Designing a minibinder against the ribosomal silencing factor RsfS

The target is RsfS from a Myxococcales bacterium: MTSPTAPTPDTTDAPNQAADDTARRTALQIVGAALDKKAVNAQIVDVRGKVDYCDYVVVMSGRSDRQVTAITKGIDRDLREKHGVRPLGVEGLAQARWVLMDFGDVIVHVFHDEVRGYYDLEALWMDAPRVPYDAAPAD

The starting binder has 63 residues: MTREEKRQLLMAFVSFVQEPPAPSFSSFREFLEYFEDRVGRVPGPNILPLMKLIYRAEKRRAR

Structure prediction before any mutation:
Amino acid sequence: MTSPTAPTPDTTDAPNQAADDTARRTALQIVGAALDKKAVNAQIVDVRGKVDYCDYVVVMSGRSDRQVTAITKGIDRDLREKHGVRPLGVEGLAQARWVLMDFGDVIVHVFHDEVRGYYDLEALWMDAPRVPYDAAPAD
Amino acid sequence: MTREEKRQLLMAFVSFVQEPPAPSFSSFREFLEYFEDRVGRVPGPNILPLMKLIYRAEKRRAR
Repeated sequence: MTSPTAPTPDTTDAPNQAADDTARRTALQIVGAALDKKAVNAQIVDVRGKVDYCDYVVVMSGRSDRQVTAITKGIDRDLREKHGVRPLGVEGLAQARWVLMDFGDVIVHVFHDEVRGYYDLEALWMDAPRVPYDAAPAD
Repeated sequence: MTREEKRQLLMAFVSFVQEPPAPSFSSFREFLEYFEDRVGRVPGPNILPLMKLIYRAEKRRAR
């Protein structure tokens, strides 16, 4: 009497919830790390169905170039050390006026406060849902 | 283009607009052609609104 050695994989999955949870968790972790560095006006924008290159856009500000640098480095360090996540790329850090961090399904914009109002990127997604977050740092 | 290639194009664009001094452009078409020549890629419809927003902001700063 022998059972089959392996059943076929079960197709009961609805894995897009797990994938959505991962990208959303990464976005929340990013904001938590940024708040530790006193980032201001952070927003997580759910852009699924609005753009085709990522799932979430995170926008935030620092009040100086030094704070923009500290926020960016804090995000990089915390996600790496606490969550094992590294960005695929970082652009703009030398100038620290508009930094873009590419986390795959999550894109992060860290602006100097002056630059954020100048470009007004949020206008592109005024009707997109925002993901709520706790103002205290996330674990 | 793949999702990653689109994100890389966005990163190249962010770097491009922060390079001083940027050329002055008389139209978005000129801006787009200059970017395409530098980067070697044509942006898709989901990135063009962002590029246009940034072009308009840079035009205000230049003049």

All structures and effects on binding described here come from computer prediction, not laboratory measurement.

Design 1. Problem: What happens to predicted affinity when Gln18→Arg is introduced into the starting binder? Solution: It falls. Gln18, in the binder's first helix, rests against the target's Trp98 and hydrogen-bonds to its backbone. A longer, charged arginine may fit poorly here, but the variant cannot be placed reliably on the target. The starting binder remains the template, the best design so far and the basis for the next.

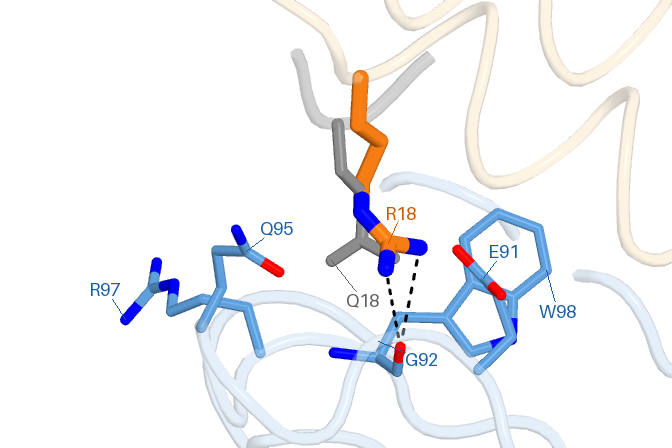
Gln18→Arg near the target's Glu91, Arg97 and Trp98, with the old side chain gray, the new one orange and target residues blue. Only one of the repeated predictions is pictured each time, with dashes for its possible hydrogen bonds; the text follows the consensus of the predictions, so the two can differ.

Design 2. Problem: Do Arg3→His and Arg7→Tyr make a better binder in the model? Solution: No, a worse one. In the template's first helix, Arg3 forms salt bridges with the target's Asp55 and Asp105, and Arg7 with its Asp102. The variant's position is uncertain, but removing positive charge from an acidic patch is a plausible cause. Neither replacement is kept.

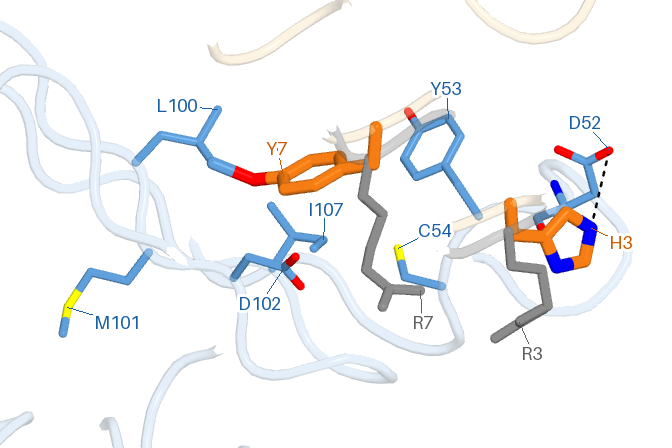
Arg3→His and Arg7→Tyr near the target's Asp52, Tyr53 and Asp102.

Design 3. Problem: Does Arg7→Lys enhance predicted binding? Solution: No, binding is about the same. Lysine preserves the salt bridge to the target's Asp102 and the hydrogen bond to its Gly104 backbone. The bond to the target's Tyr53 backbone passes to the binder's Arg3, which lets go of Asp55. Either positive side chain seems to serve, and the template keeps Arg7.

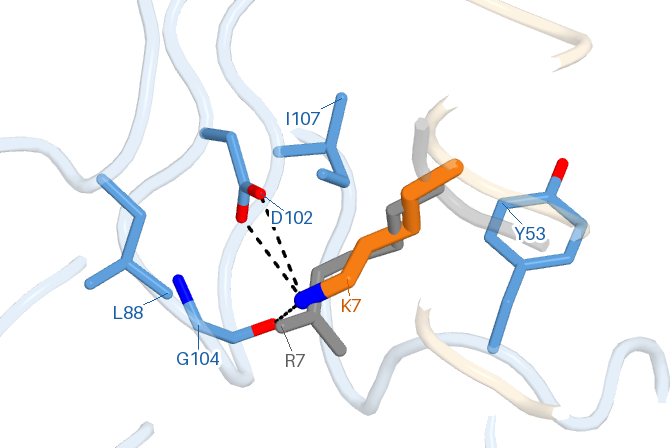
Arg7→Lys beside the target's Tyr53, Asp102 and Gly104.

Design 4. Problem: Is a variant with Leu50→Phe and Ala57→Asn predicted to bind more strongly? Solution: Yes, it appears to. Both positions lie in the binder's third helix. Phe50 retains leucine's contacts with the target's Leu121 and Leu124 and also reaches Trp125. Where alanine lay against the target's Tyr119, Asn57 meets Tyr118 and hydrogen-bonds to its backbone. Either the added hydrophobic contact or the new bond could offset the hydrogen bonds lost at the binder's Asn46 and Glu58. This becomes the template.

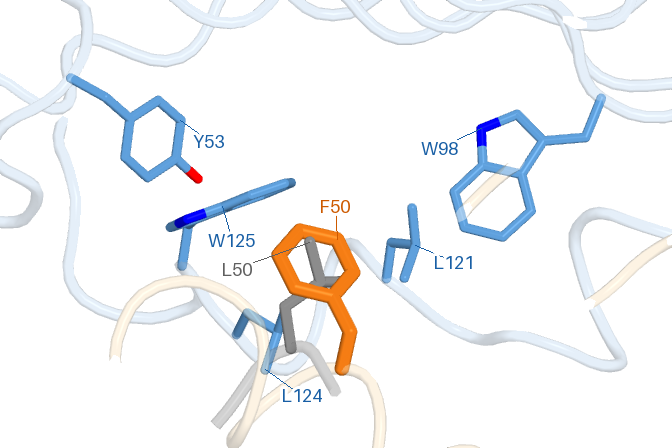
Leu50→Phe among the target's Trp98, Leu121, Leu124 and Trp125.

Design 5. Problem: If the budget covers only predicted improvements, does Pro49→Glu qualify? Solution: It qualifies; computed binding goes up. Both residues merely graze the target's Leu124, so the effect is probably indirect. Replacing proline may let the third helix settle differently: the binder's Asn46 gains hydrogen bonds to the target's backbone at Lys50 and Asp52, although Phe50 and Asn57 give up their contact with Trp125 and bond to Tyr118, respectively. Glu49 joins the template.

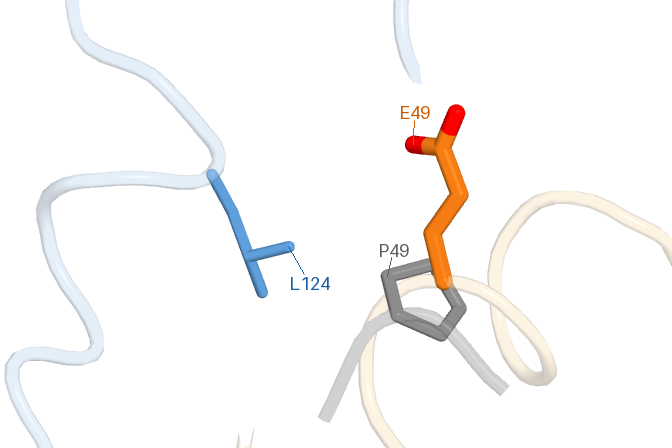
Pro49→Glu near the target's Leu124.

Design 6. Problem: With Glu49→Val and Leu53→Met, would the modelled binder be stronger or weaker? Solution: Weaker. Val49 is still only marginally in touch with the target's Leu124, and Met53 covers the target's Leu121 and Leu124 as leucine does. The binder's Asn46, however, trades its backbone partners for the side chain of the target's Asp52. Valine's lower helix propensity might contribute. The template stands.

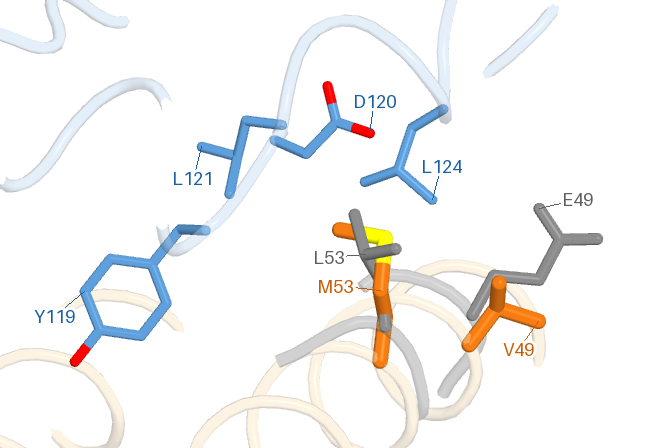
Glu49→Val and Leu53→Met facing the target's Leu121 and Leu124.

Design 7. Problem: What happens to computed affinity with Asn46→Thr and Glu49→Ala? Solution: It falls. The shorter threonine loses the hydrogen bonds to the target's Lys50 and Asp52 backbone and touches only Tyr53. Ala49 settles against the target's Leu124, but the binder's Ile47 and Ile54 lose contact with Tyr53 and Trp98, respectively. The third helix may be less well seated, and both replacements are dropped.

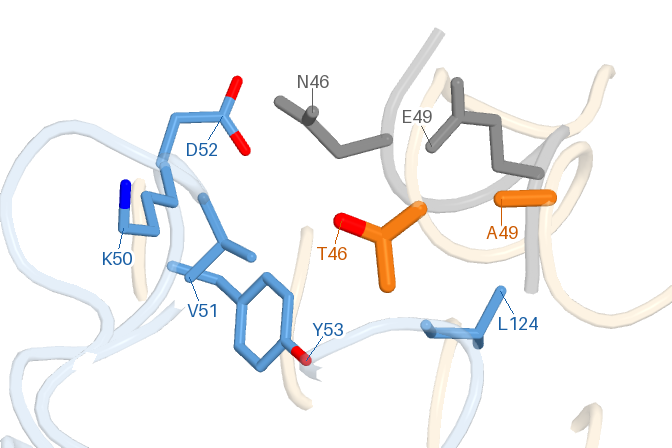
Asn46→Thr and Glu49→Ala with the target's Lys50, Asp52, Tyr53 and Leu124.

Design 8. Problem: Does Arg7→Tyr alone make a better binder in the model? Solution: No, a far worse one, with no dependable placement on the target. Arginine pairs with the target's Asp102 and bonds to the backbone of Tyr53 and Gly104. A neutral, bulky ring probably cannot reproduce that arrangement. Arg7 stays.

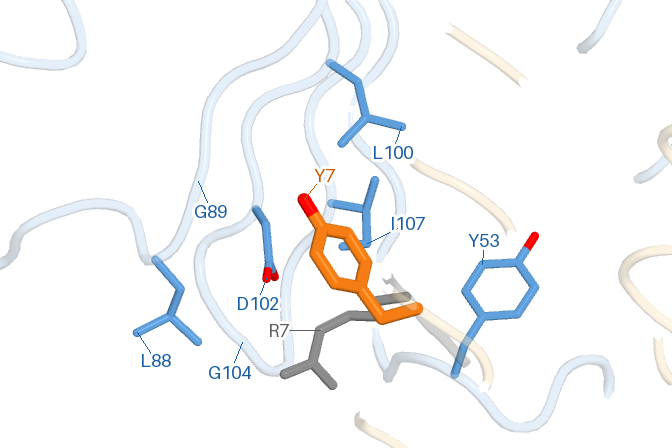
Arg7→Tyr near the target's Tyr53, Asp102 and Gly104.

Design 9. Problem: Do Met11→Lys and Asn57→Trp enhance predicted binding? Solution: No, they reduce it sharply, and the model finds no convincing complex. In the template, Met11 of the first helix lies across the target's strand residues Gly89, Val90, Glu91 and Leu100, while Asn57 now bonds to the target's Tyr119 backbone. Burying a charge at 11 or crowding 57 could each be costly. Neither is kept.

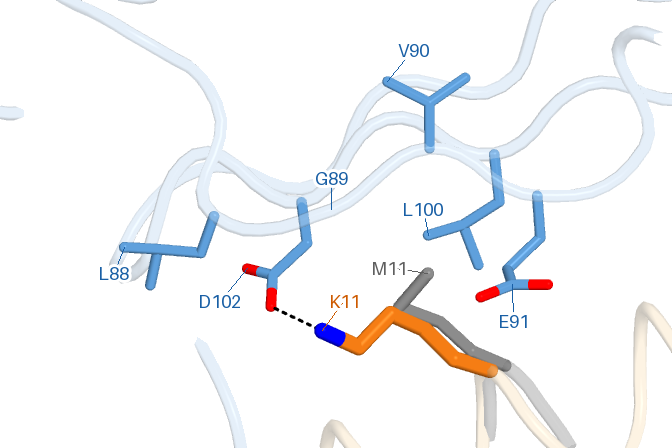
Met11→Lys over the target's Gly89, Val90, Glu91 and Leu100.

Design 10. Problem: Is a variant with Asn46→Asp and Arg61→Ala predicted to bind more strongly? Solution: No, it appears to bind more weakly. Asp46 loses the bond to the target's Lys50 backbone and puts a negative charge beside its Asp52. Late in the third helix, Ala61 still touches the target's Tyr118 but lacks arginine's bonds to the Gly117 and Tyr118 backbone. Either could explain the decline, and the template is unchanged.

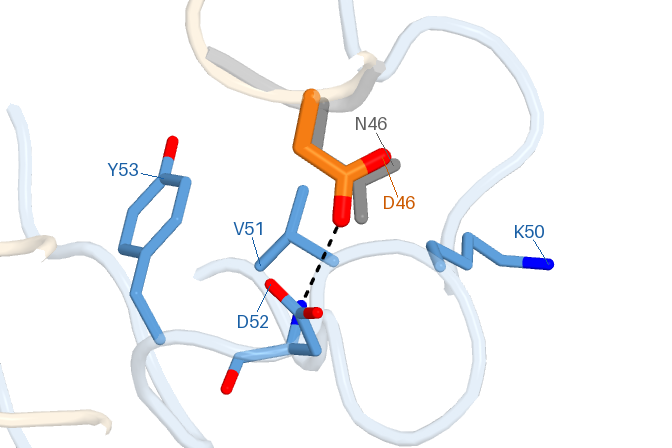
Asn46→Asp beside the target's Lys50, Val51, Asp52 and Tyr53.

Design 11. Problem: Does Arg3→Gln qualify as a predicted improvement? Solution: It does not; computed binding goes down. Glutamine still touches the target's Tyr53 but loses Cys54 and the salt bridges to Asp55 and Asp105. These acidic loops seem to need a positive partner, not merely a polar one. Arg3 stays.

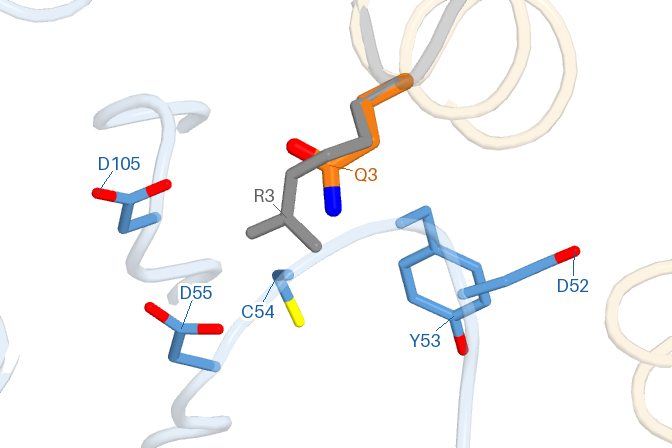
Arg3→Gln near the target's Tyr53, Cys54, Asp55 and Asp105.

Design 12. Problem: Would Arg7→Glu give a stronger or weaker binder in the model? Solution: Weaker. Glutamate touches the same target residues, but the backbone hydrogen bonds vanish and the salt bridge to Asp102 becomes a meeting of like charges. Filling this space is apparently not enough without positive charge. The template keeps arginine.

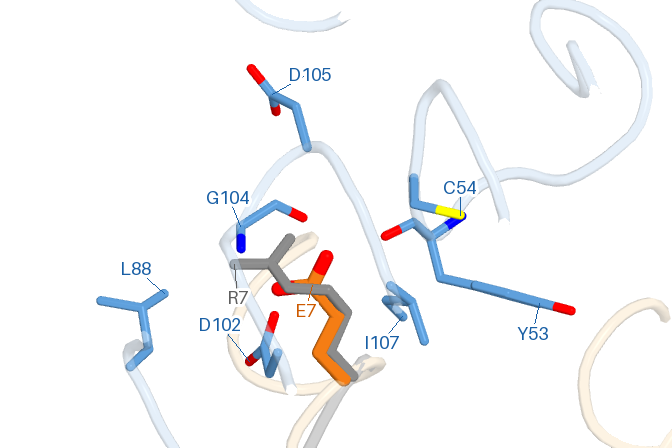
Arg7→Glu beside the target's Tyr53, Asp102, Gly104 and Ile107.

Design 13. Problem: What happens to predicted affinity with Asn46→Ser and Leu53→Val? Solution: It falls. Ser46 bonds to the side chain and backbone of the target's Asp52 but no longer reaches Lys50. Val53 keeps the target's Leu124 and loses Leu121. Both side chains are shorter and may leave gaps. Neither is carried forward.

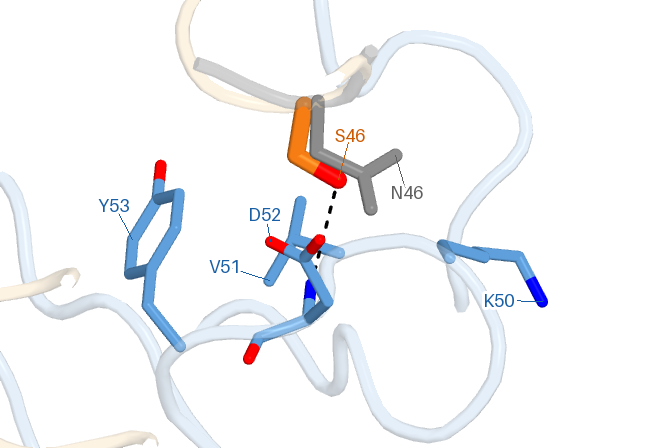
Asn46→Ser beside the target's Lys50, Val51, Asp52 and Tyr53.

Design 14. Problem: Do Glu4→Ser and Arg7→Lys make a better binder in the model? Solution: No, a worse one. Position 4, in the first helix, has no lasting target contact with either residue. Lys7 again keeps the salt bridge to the target's Asp102 and loses the Tyr53 backbone bond, while the binder's Asn46 loses its bond to the Asp52 backbone. Lysine alone is neutral in design 3, but the template differs, so serine cannot be singled out. Both are dropped.

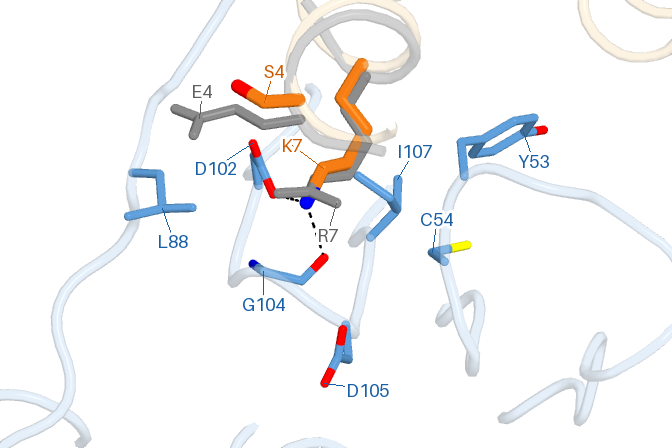
Glu4→Ser and Arg7→Lys near the target's Tyr53, Asp102 and Gly104.

Design 15. Problem: Does Asn46→His enhance predicted binding? Solution: Yes, it does. Histidine keeps the target's Val51 contact and Asp52 backbone bond, adds a bond to the Asp52 side chain, and gives up Lys50 and Tyr53. Its ring may suit this loop, but Ser46 makes similar bonds in design 13, so the contacts alone do not explain the gain. His46 enters the template.

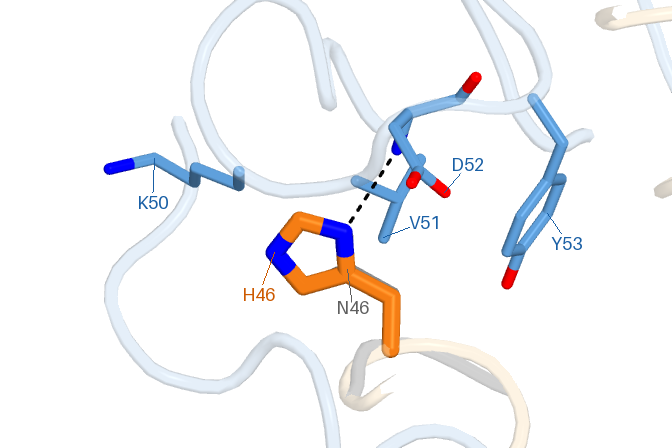
Asn46→His beside the target's Val51 and Asp52.

Design 16. Problem: Is the Gln18→Glu variant predicted to bind more strongly? Solution: No, it appears to bind more weakly. Glutamate loses the bond to the target's Trp98 backbone and only brushes Trp98 and Tyr119, while the binder's Glu58 parts from Tyr118. With arginine also unfavorable, position 18 seems to prefer a neutral amide. Gln18 stays.

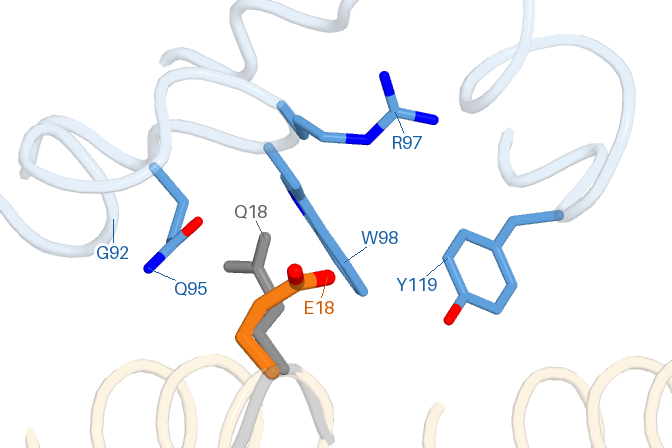
Gln18→Glu near the target's Trp98 and Tyr119.

Design 17. Problem: Does Met11→Leu with Ile54→Val qualify as a predicted improvement? Solution: It does not; computed binding is flat. Leu11 keeps the target's Gly89, Glu91 and Leu100 but loses Val90 and Asp102. In the third helix, Val54 meets the target's Trp98 and Tyr119 just as isoleucine does. These conservative hydrophobic replacements seem tolerated together, but the template is unchanged.

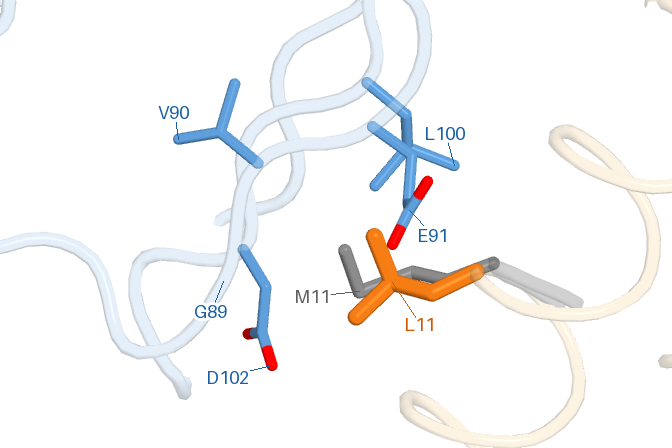
Met11→Leu over the target's Gly89, Glu91 and Leu100.

Design 18. Problem: With Leu53→Ile and Arg61→Glu, would the modelled binder be stronger or weaker? Solution: Weaker. Ile53 adds the target's Ala123 to its Leu121 and Leu124 contacts, but Glu61 lacks arginine's hydrogen bond to the target's Tyr118. The binder's His46 also loses its bonds to Asp52. Lost polar contacts may matter, though neither replacement is isolated, and neither is kept.

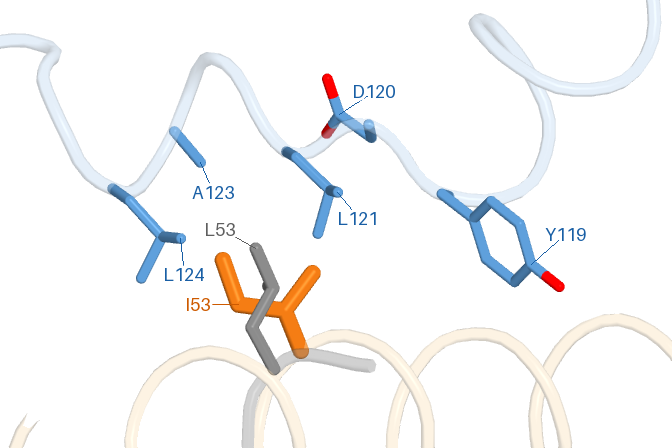
Leu53→Ile facing the target's Leu121, Ala123 and Leu124.

Design 19. Problem: What happens to predicted affinity with Ile47→Val and Phe50→Met? Solution: It rises. Val47, in the third helix, gives up isoleucine's contact with the target's Tyr53. Met50 keeps the target's Leu121 and Leu124 but leaves Trp98 and His109. The binder's His46 shifts from Asp52 onto Tyr53, while its Val14 and Val17 gain contact with the target's Glu91 and Trp98, respectively. Smaller side chains may let the helices seat better, though the contacts give no clear explanation. This becomes the template.

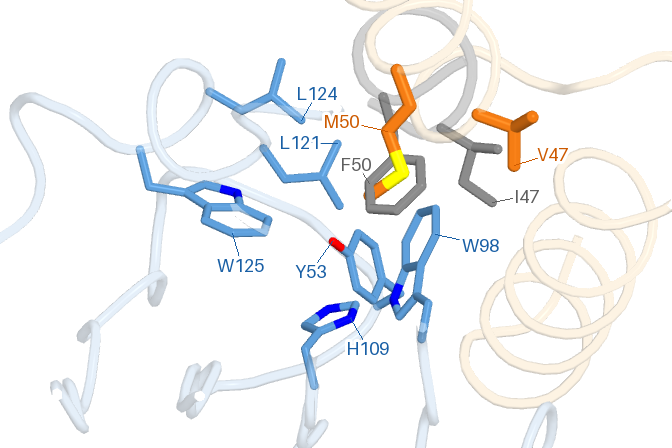
Ile47→Val and Phe50→Met near the target's Tyr53, Trp98, Leu121 and Leu124.

Design 19 is the best overall, with a confidently modelled interface and predicted binding far better than the starting binder's. It carries Asn46→His, Ile47→Val, Pro49→Glu, Leu50→Met and Ala57→Asn: MTREEKRQLLMAFVSFVQEPPAPSFSSFREFLEYFEDRVGRVPGPHVLEMMKLIYRNEKRRAR

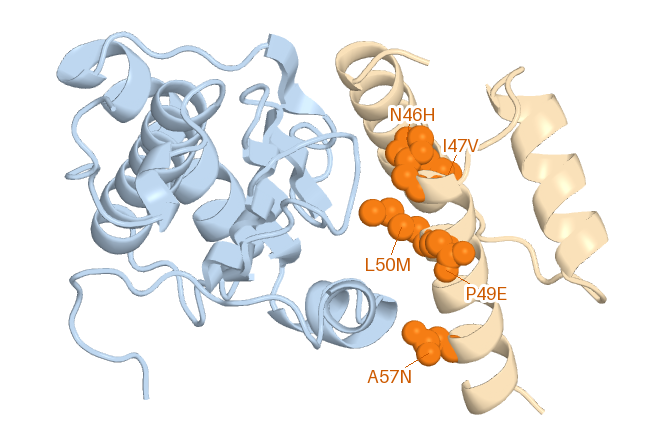
The final complex, with the target pale blue, the binder pale orange and side chains that differ from the start as orange spheres.

The predictions favor a first helix that brings positive charge to the target's acidic loops: Arg3 for Asp55 and Asp105, Arg7 for Asp102, and Lys6, which is never varied, for Asp52. Further along, they favor hydrophobic side chains at binder positions 10, 11, 14 and 17 over the target's strands around Trp98 and Leu100, and a neutral Gln18 bonding to the Trp98 backbone.

On the binder's third helix, they favor His46 by the target's Tyr53 loop, Glu rather than Pro at 49, and hydrophobic Met50, Leu53 and Ile54 against the target's Tyr119, Leu121 and Leu124. Asn57, Glu58 and Arg61 supply hydrogen bonds to the target's Gly117 to Tyr119, though their individual value is untested.

The clearest things to avoid in the binder are loss of positive charge at 3 or 7 and a charged replacement at 18. Lys11, Trp57, Asp46 and removal of Arg61 also look unfavorable in the predictions, but each appears only alongside another replacement.